# Fitting a helical minibinder to a MarR-type protein

A lone cysteine lies in the middle of the binding site on the target, an HTH marR-type domain-containing protein from Bacteroidota. Together with a threonine and an isoleucine on the same helix, it forms a small uncharged patch flanked by arginine and glutamate side chains.

Target sequence: MPEISASLKMFMNLNIVQTLMVKKFDSRLSIQGISMTDFLILYQLGEAPDEKLRRTDLADKIGLTASGITRVLAPLEKIGLVRREANSRDARVSYVKLSVAGRRVLTEACIIAEEIAGELLTNVNNKRLSELTKALAELGGTIG

Starting 63-residue minibinder: SRLEWARFLHDAALRRYQQVKARFERHGGTNPKDAAALQLAGRIYKMFKGRYDRELAEWRRNQ

Predicted complex (target, then binder):
Amino acid sequence: MPEISASLKMFMNLNIVQTLMVKKFDSRLSIQGISMTDFLILYQLGEAPDEKLRRTDLADKIGLTASGITRVLAPLEKIGLVRREANSRDARVSYVKLSVAGRRVLTEACIIAEEIAGELLTNVNNKRLSELTKALAELGGTIG
Amino acid sequence: SRLEWARFLHDAALRRYQQVKARFERHGGTNPKDAAALQLAGRIYKMFKGRYDRELAEWRRNQ
């Protein structure tokens, strides 16, 4: 097998690490019934003014298509963590707003997610962590 | 508001720290996995407490 490039190795390892993080997240938060994608949605809403975002802006922040964001939001709305809010000035604009229940779930999930991150990154010093965070932002990461 | 969110996270981190501490004590205060979990929960709590303290100070300056 010929040696693959550093760029390809990085791409493949990022996918593997993401898979491992999702497994730990699901294991630790399964009783709350939210996935990593659900957590990211709730987080982005909690960070937004008035705790709401246009559906299209939320899709962009998460890296999902318009159909993808609709599919993920439907279960969250059904269990009451988010709600739909129409813009009275323009019916074509659809907002997603964090509910009171969604805020409580997000708050608890943040603490557990911090524990997961701390466990996974135990051996990464702060300088290297800062370098990695900057690189991920340059690649399109929207957190931070 | 940023202050409200900082308070919510501070309170949640404190509750989690107290839970982990209670578990460590229930298991006799000698279990290395419980000790590591307590150290991590303590660091997370201190981080959110620090954030809450800074947001509160900023809010008081802007009254």

Every structure here is computed, and every effect on binding comes from a calculation on the interface rather than from a measurement. Each round makes substitutions in the parent, the best binder so far, and compares the result with it.

At the start, binder helix 1 lays W5, F8, L9, A12 and R16 along the site, from target G46 at one end to target E115 at the other. Helix 2 adds L40, I44, M47 and F48 around target I111, E114, E115 and G118.

## Along the face of helix 1

Round 1 makes W5→L/Y17→K, and computed binding goes up. The binder's tryptophan lies against target G46, E51, L98, R103 and L106 and hydrogen-bonds to E51, whereas leucine reaches only G46. New salt bridges join binder E4 to target R103 and binder R51 to target E47, so the smaller side chain may let these charges meet. Position 17 has no lasting contact in either form, although its share cannot be separated out. This design becomes the parent.

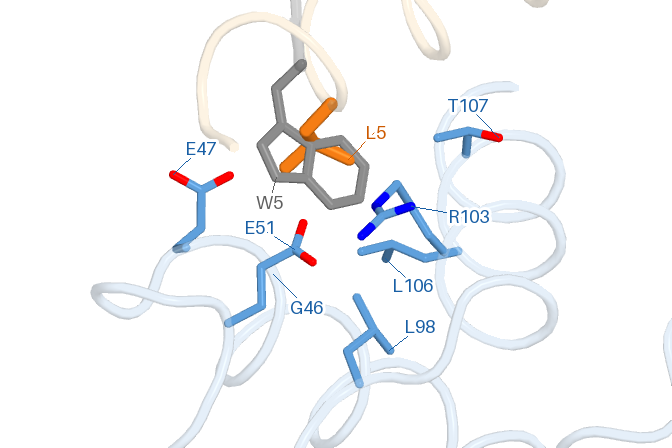
W5→L, with the old side chain in gray, the new one in orange, and target residues including G46, E51 and R103 in blue. Only one of the repeated predictions is pictured each time, with dashes for its possible hydrogen bonds; the text follows the consensus of the predictions, so the two can differ.

Round 2 tries R16→K/M47→K, which leaves predicted affinity about level. On helix 2, K47 turns a packing contact with target E114 into a salt bridge. On helix 1, K16 only grazes target I111 and E115, giving up arginine's packing and its salt bridge to E115, and binder E4 loses target R103. Gains and losses may cancel, and the parent stays.

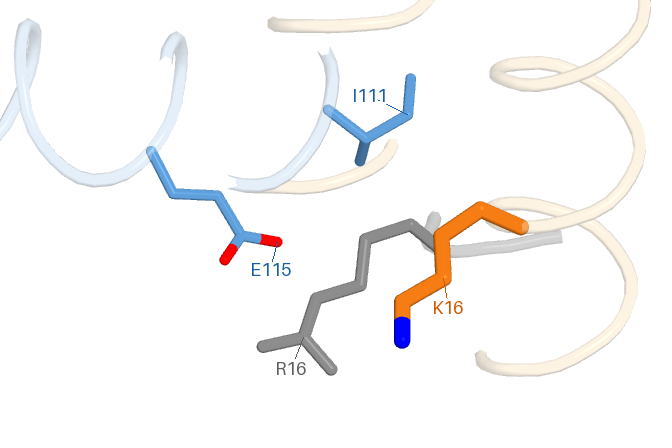
R16→K beside target I111 and E115.

With F8→V, round 3 yields a poorer predicted binder. Phenylalanine spans target R103 and T107, but the short, branched valine reaches only T107. The salt bridge from binder E4 to R103 also disappears, which suggests a cost to leaving that arginine with nothing in return.

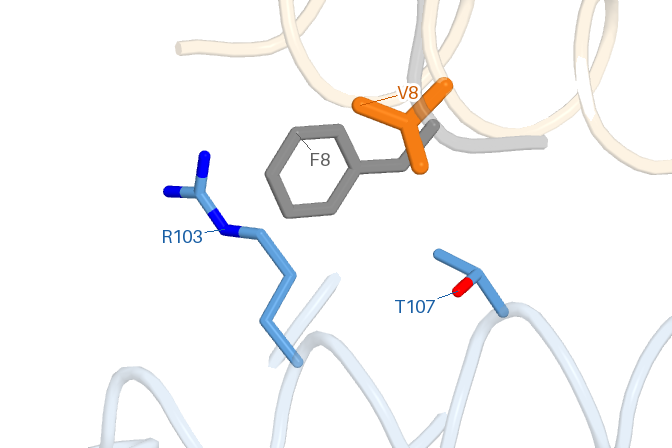
F8→V near target R103 and T107.

After L9→H/M47→I in round 4, the design is far less likely to bind, by the model. In the parent, L9 covers target T107 and C110 while M47 rests on target E114. The variant cannot be placed reliably, so its contacts are unknown. A polar imidazole may suit the cysteine patch poorly, but either substitution could be responsible.

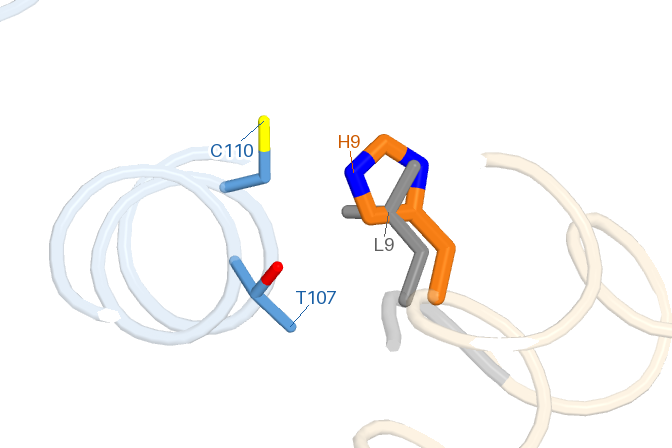
L9→H with target T107 and C110.

## Along the target helix, from R103 to E115

Round 5 introduces E25→I/F48→Y, and predicted affinity increases. On helix 2, tyrosine keeps the ring's packing against target I111 and E114 and adds a hydrogen bond to E114, although binder A12 and M47 lose their respective contacts with those residues. The new hydroxyl is a plausible source of the gain, since position 25 makes no persistent contact, but the two are not separated here. Both pass into the new parent.

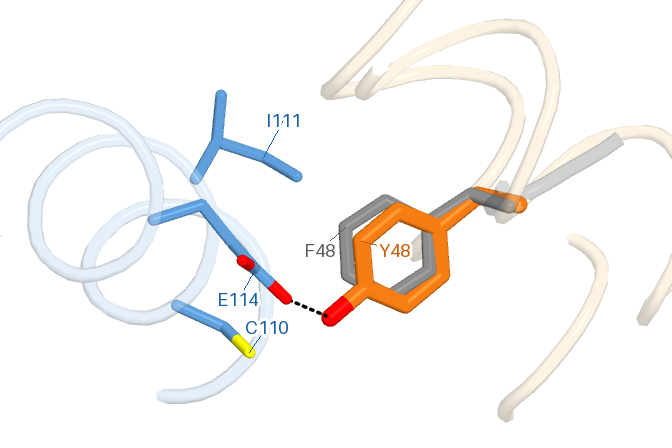
F48→Y among target C110, I111 and E114.

Round 6, F8→Y, leaves computed binding essentially unchanged. Either ring lies against target R103, R104 and T107, and the added hydroxyl finds no hydrogen-bond partner on the target. The parent keeps F8.

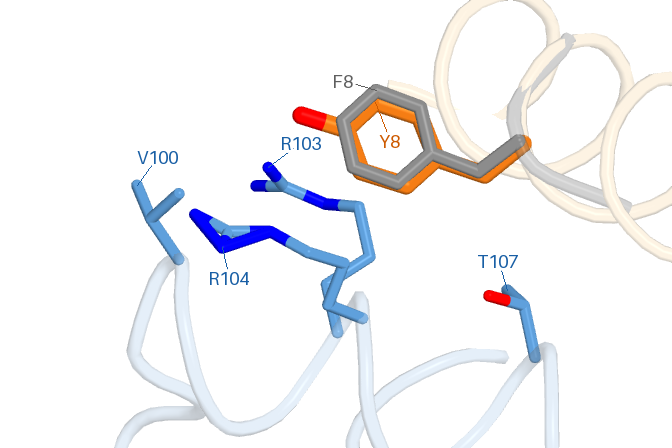
F8→Y alongside target V100, R103, R104 and T107.

The R16→I/I44→H variant of round 7 scores far below the parent. It removes the arginine that pairs with target E115 and replaces the isoleucine that sits against target E114 and E115. No dependable bound structure emerges, so the damage cannot be traced, though both helices are altered where they meet the same glutamate.

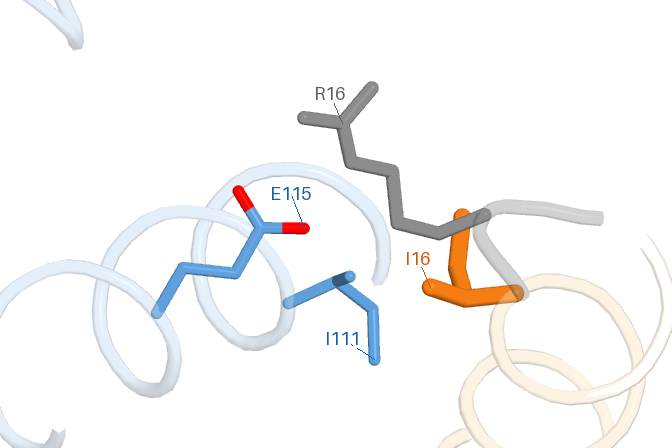
R16→I next to target I111 and E115.

Round 8 combines I44→V/Y48→F, and computed binding goes down sharply. Valine, one carbon smaller, keeps target E114 but loses E115, and phenylalanine cannot hydrogen-bond to E114. Binder L40 also leaves target G118, while A12 and M47 regain their earlier contacts. Two conservative substitutions can evidently be costly together.

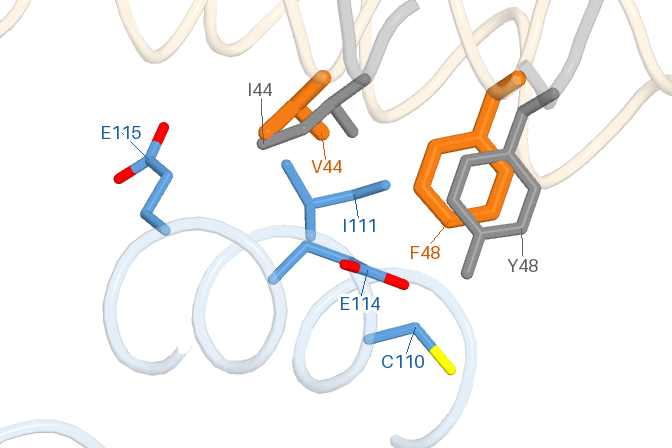
I44→V and Y48→F with target C110, I111, E114 and E115.

In round 9, F8→D gives a better predicted binder. Aspartate keeps target T107 and gives up the ring's packing on target R103 and R104, so the contacts alone do not explain the gain. Its negative charge may complement those arginines at a distance, as the neutral valine of round 3 could not, although no salt bridge appears. D8 is carried forward.

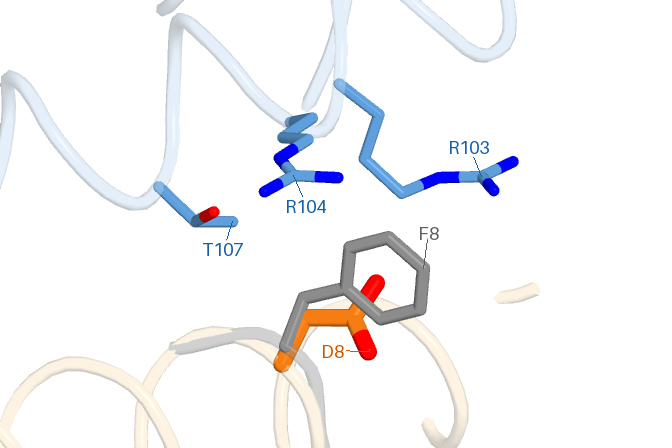
F8→D near target R103, R104 and T107.

## The center and rim of the interface

Round 10 makes A13→L/I44→R, and predicted affinity decreases steeply. R44 still lies on target E114 and E115 and adds a hydrogen bond to the E114 backbone, but forms no salt bridge. L13 only brushes target I111, against which the parent's alanine sits. Binder D8 loses target T107, and R16 and L40 lose their packing on E115, as though the added bulk shifts the helices.

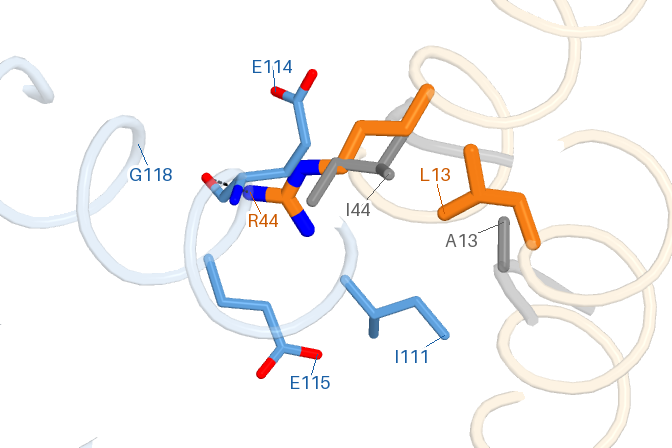
A13→L and I44→R around target I111, E114, E115 and G118.

I25→L/H27→R, in round 11, scores about level with the parent, which is retained. Both positions lie late in helix 1 and make no stable contact with the target before or after, which probably explains their tolerance.

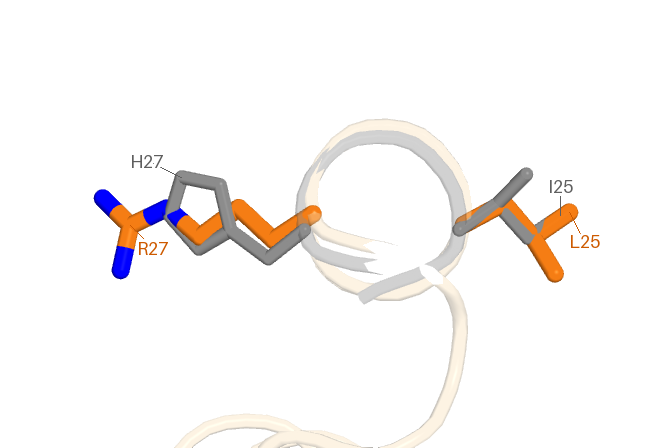
I25→L and H27→R, with no target residue near enough to draw.

Round 12 tests L5→H/R51→H, producing a much poorer predicted binder. H5 trades leucine's contact with target G46 for packing on target R103 and a hydrogen bond to target E51. On helix 2, binder H51, shorter than arginine and mostly neutral, loses the salt bridge to target E47. Binder D8 and A13 also slip off the target, so the cost may extend beyond either substituted site.

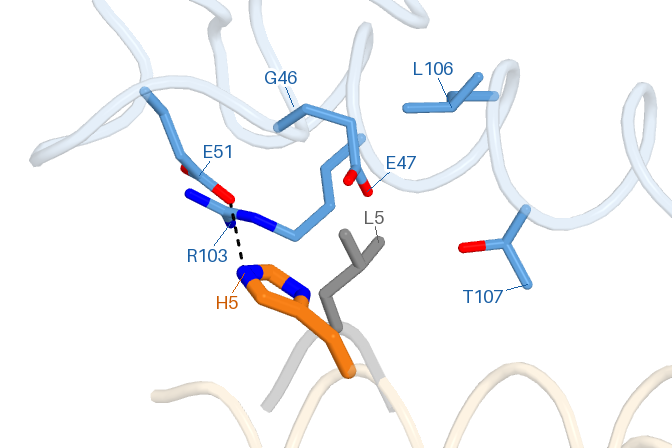
L5→H amid target residues including G46, E47, E51 and R103.

I44→L stands alone in round 13, and computed binding goes down a long way. Leucine retains target E114 but loses E115, just as valine did, and binder A13 parts from target I111. Leucine and isoleucine are isomers, so the result points to shape: isoleucine's particular branching and reach seem to fit the aliphatic stems of both glutamates.

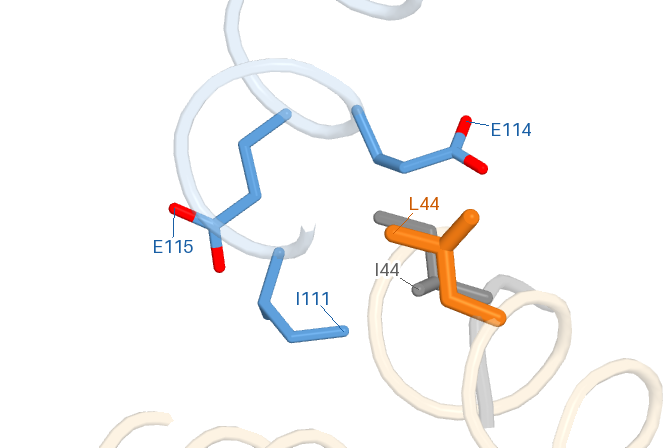
I44→L beside target I111, E114 and E115.

With R16→S/Y48→K in round 14, the model finds the design much less likely to bind. Serine hydrogen-bonds to target E115 but lacks arginine's salt bridge and its packing on target I111 and E115. Lysine keeps position 48 against target I111 and E114, with a salt bridge replacing the hydrogen bond, while binder A13 loses I111. The new polar contacts apparently cannot replace what the larger side chains supply together.

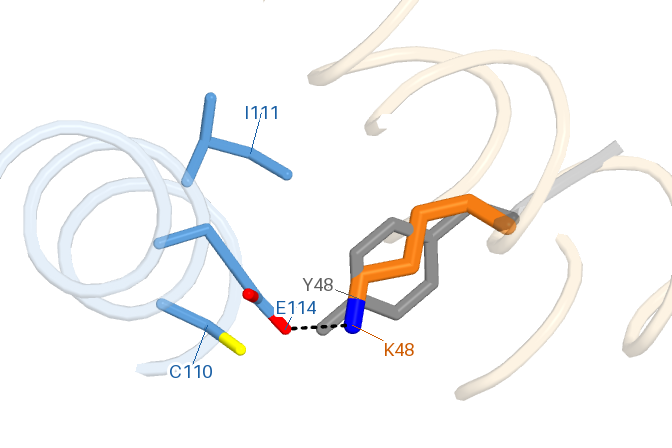
Y48→K with target C110, I111 and E114.

## From the G46 pocket to I111

Round 15 brings L5→V/L9→I and a large decrease in predicted affinity. V5 leaves target G46 and merely skims target E51, R103 and T107. I9 holds T107 but no longer reaches target C110. Both new side chains branch close to the backbone, which may put their bulk too far from the surfaces that leucine reaches.

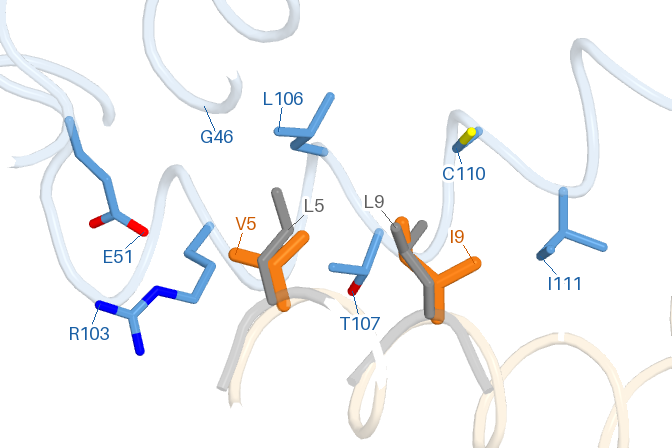
L5→V and L9→I with target residues including G46, T107 and C110.

The design from round 16, A13→L/Y48→T, scores far below the parent. Threonine retains neither tyrosine's packing on target I111 and E114 nor its hydrogen bond. L13 does rest on I111 this time, yet binder D8, R16 and L40 lose the same packing as in round 10. That repetition implicates the shared leucine, although neither round isolates it.

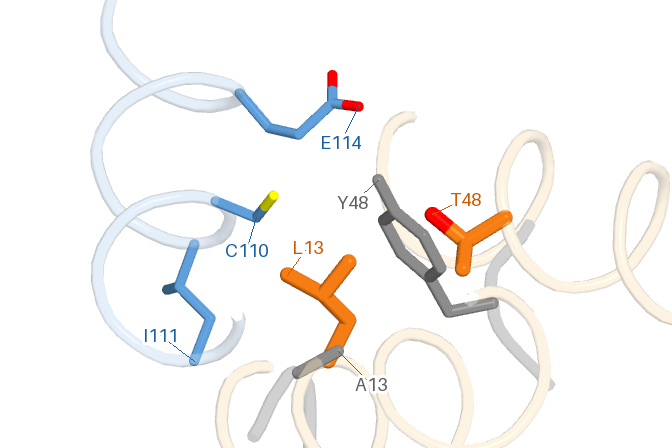
A13→L and Y48→T near target C110, I111 and E114.

Round 17 makes L5→E/D8→Q, and computed binding goes down markedly. E5 forms a salt bridge with target R103, but it also sits near the like charge of target E51, and binder R51 loses target E47. The neutral Q8 makes only glancing contact with R103 and target T107. Repulsion at position 5 and the loss of charge at position 8 may both contribute.

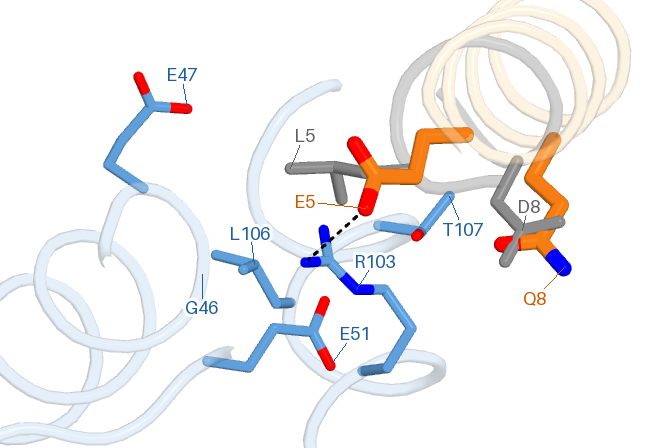
L5→E and D8→Q among target residues including E47, E51, R103 and T107.

A13→I alone, in round 18, makes a far poorer predicted binder. The larger side chain scarcely meets target I111, and packing is lost between binder D8 and target T107, binder R16 and target E115, and binder Y48 and I111. Together with the leucine variants, this suggests that alanine's small size lets helix 1 settle close to the target.

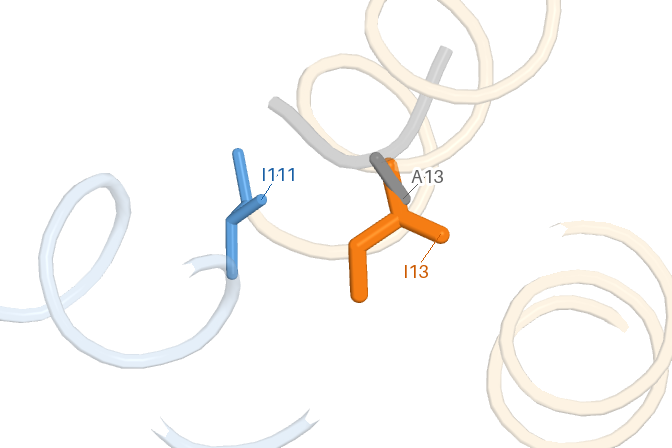
A13→I next to target I111.

Round 19 tries L5→W/D8→L, and predicted affinity decreases. Tryptophan recovers its broad contact with target G46, E51, L98, R103 and L106, hydrogen-bonding to E51 and the G46 backbone. L8 lies on R103 in place of target T107 and carries no charge. The salt bridge from binder R51 to target E47 is lost, which may help explain why filling the pocket does not pay.

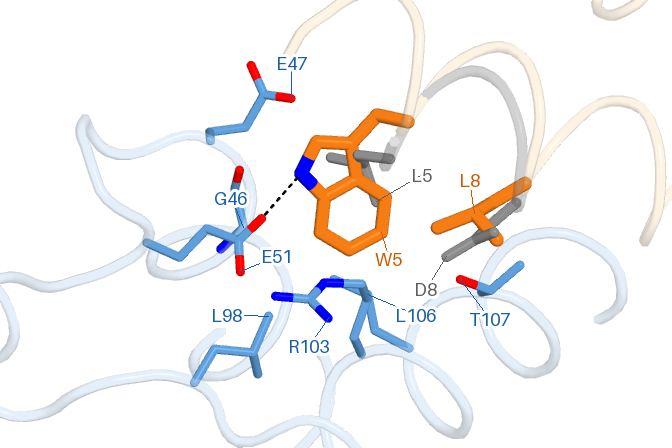
L5→W and D8→L with target residues including G46, E51, L98 and R103.

## The whole interface

The best design is the parent established in round 9. It carries W5→L/F8→D/Y17→K/E25→I/F48→Y, scores far above the starting design, and has a confidently predicted interface.

Final sequence: SRLELARDLHDAALRRKQQVKARFIRHGGTNPKDAAALQLAGRIYKMYKGRYDRELAEWRRNQ

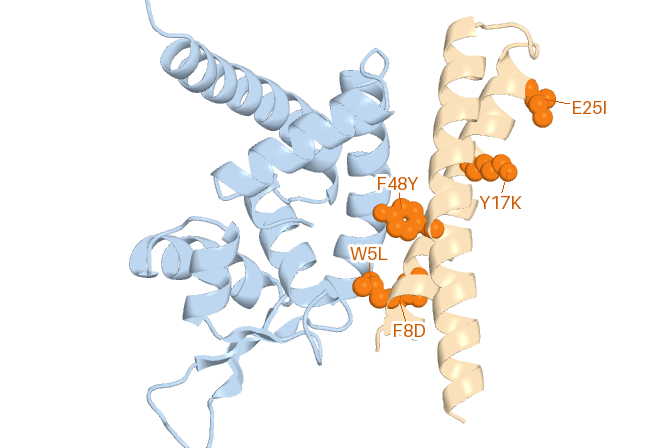
The final complex, with the target in pale blue, the binder in pale orange, and side chains that differ from the start as orange spheres.

The predictions favor a closely fitted center. On binder helix 1, that means leucine at 9 over target T107 and C110, alanine at 13 against target I111, and arginine at 16 to pack against and pair with target E115, despite the nearby positive charge of target R28. On helix 2, it means isoleucine at 44 across target E114 and E115, and tyrosine at 48 offering E114 both a ring and a hydrogen bond. Binder A12 and L40 add packing but are never varied.

At the rim, the predictions favor leucine at binder position 5 beside target G46, aspartate at 8 near the target's arginines, and arginine at 51 opposite target E47. The preferences at 8, 13 and 44 are the clearest, because single substitutions support them, while the others rest on pairs.

The changes to avoid, by the model, are added bulk at 13, a different shape at 44 or 9, and short side chains at 16 or 48. A new hydrogen bond or salt bridge is not expected to improve binding if it costs the packing around target I111, E114 and E115.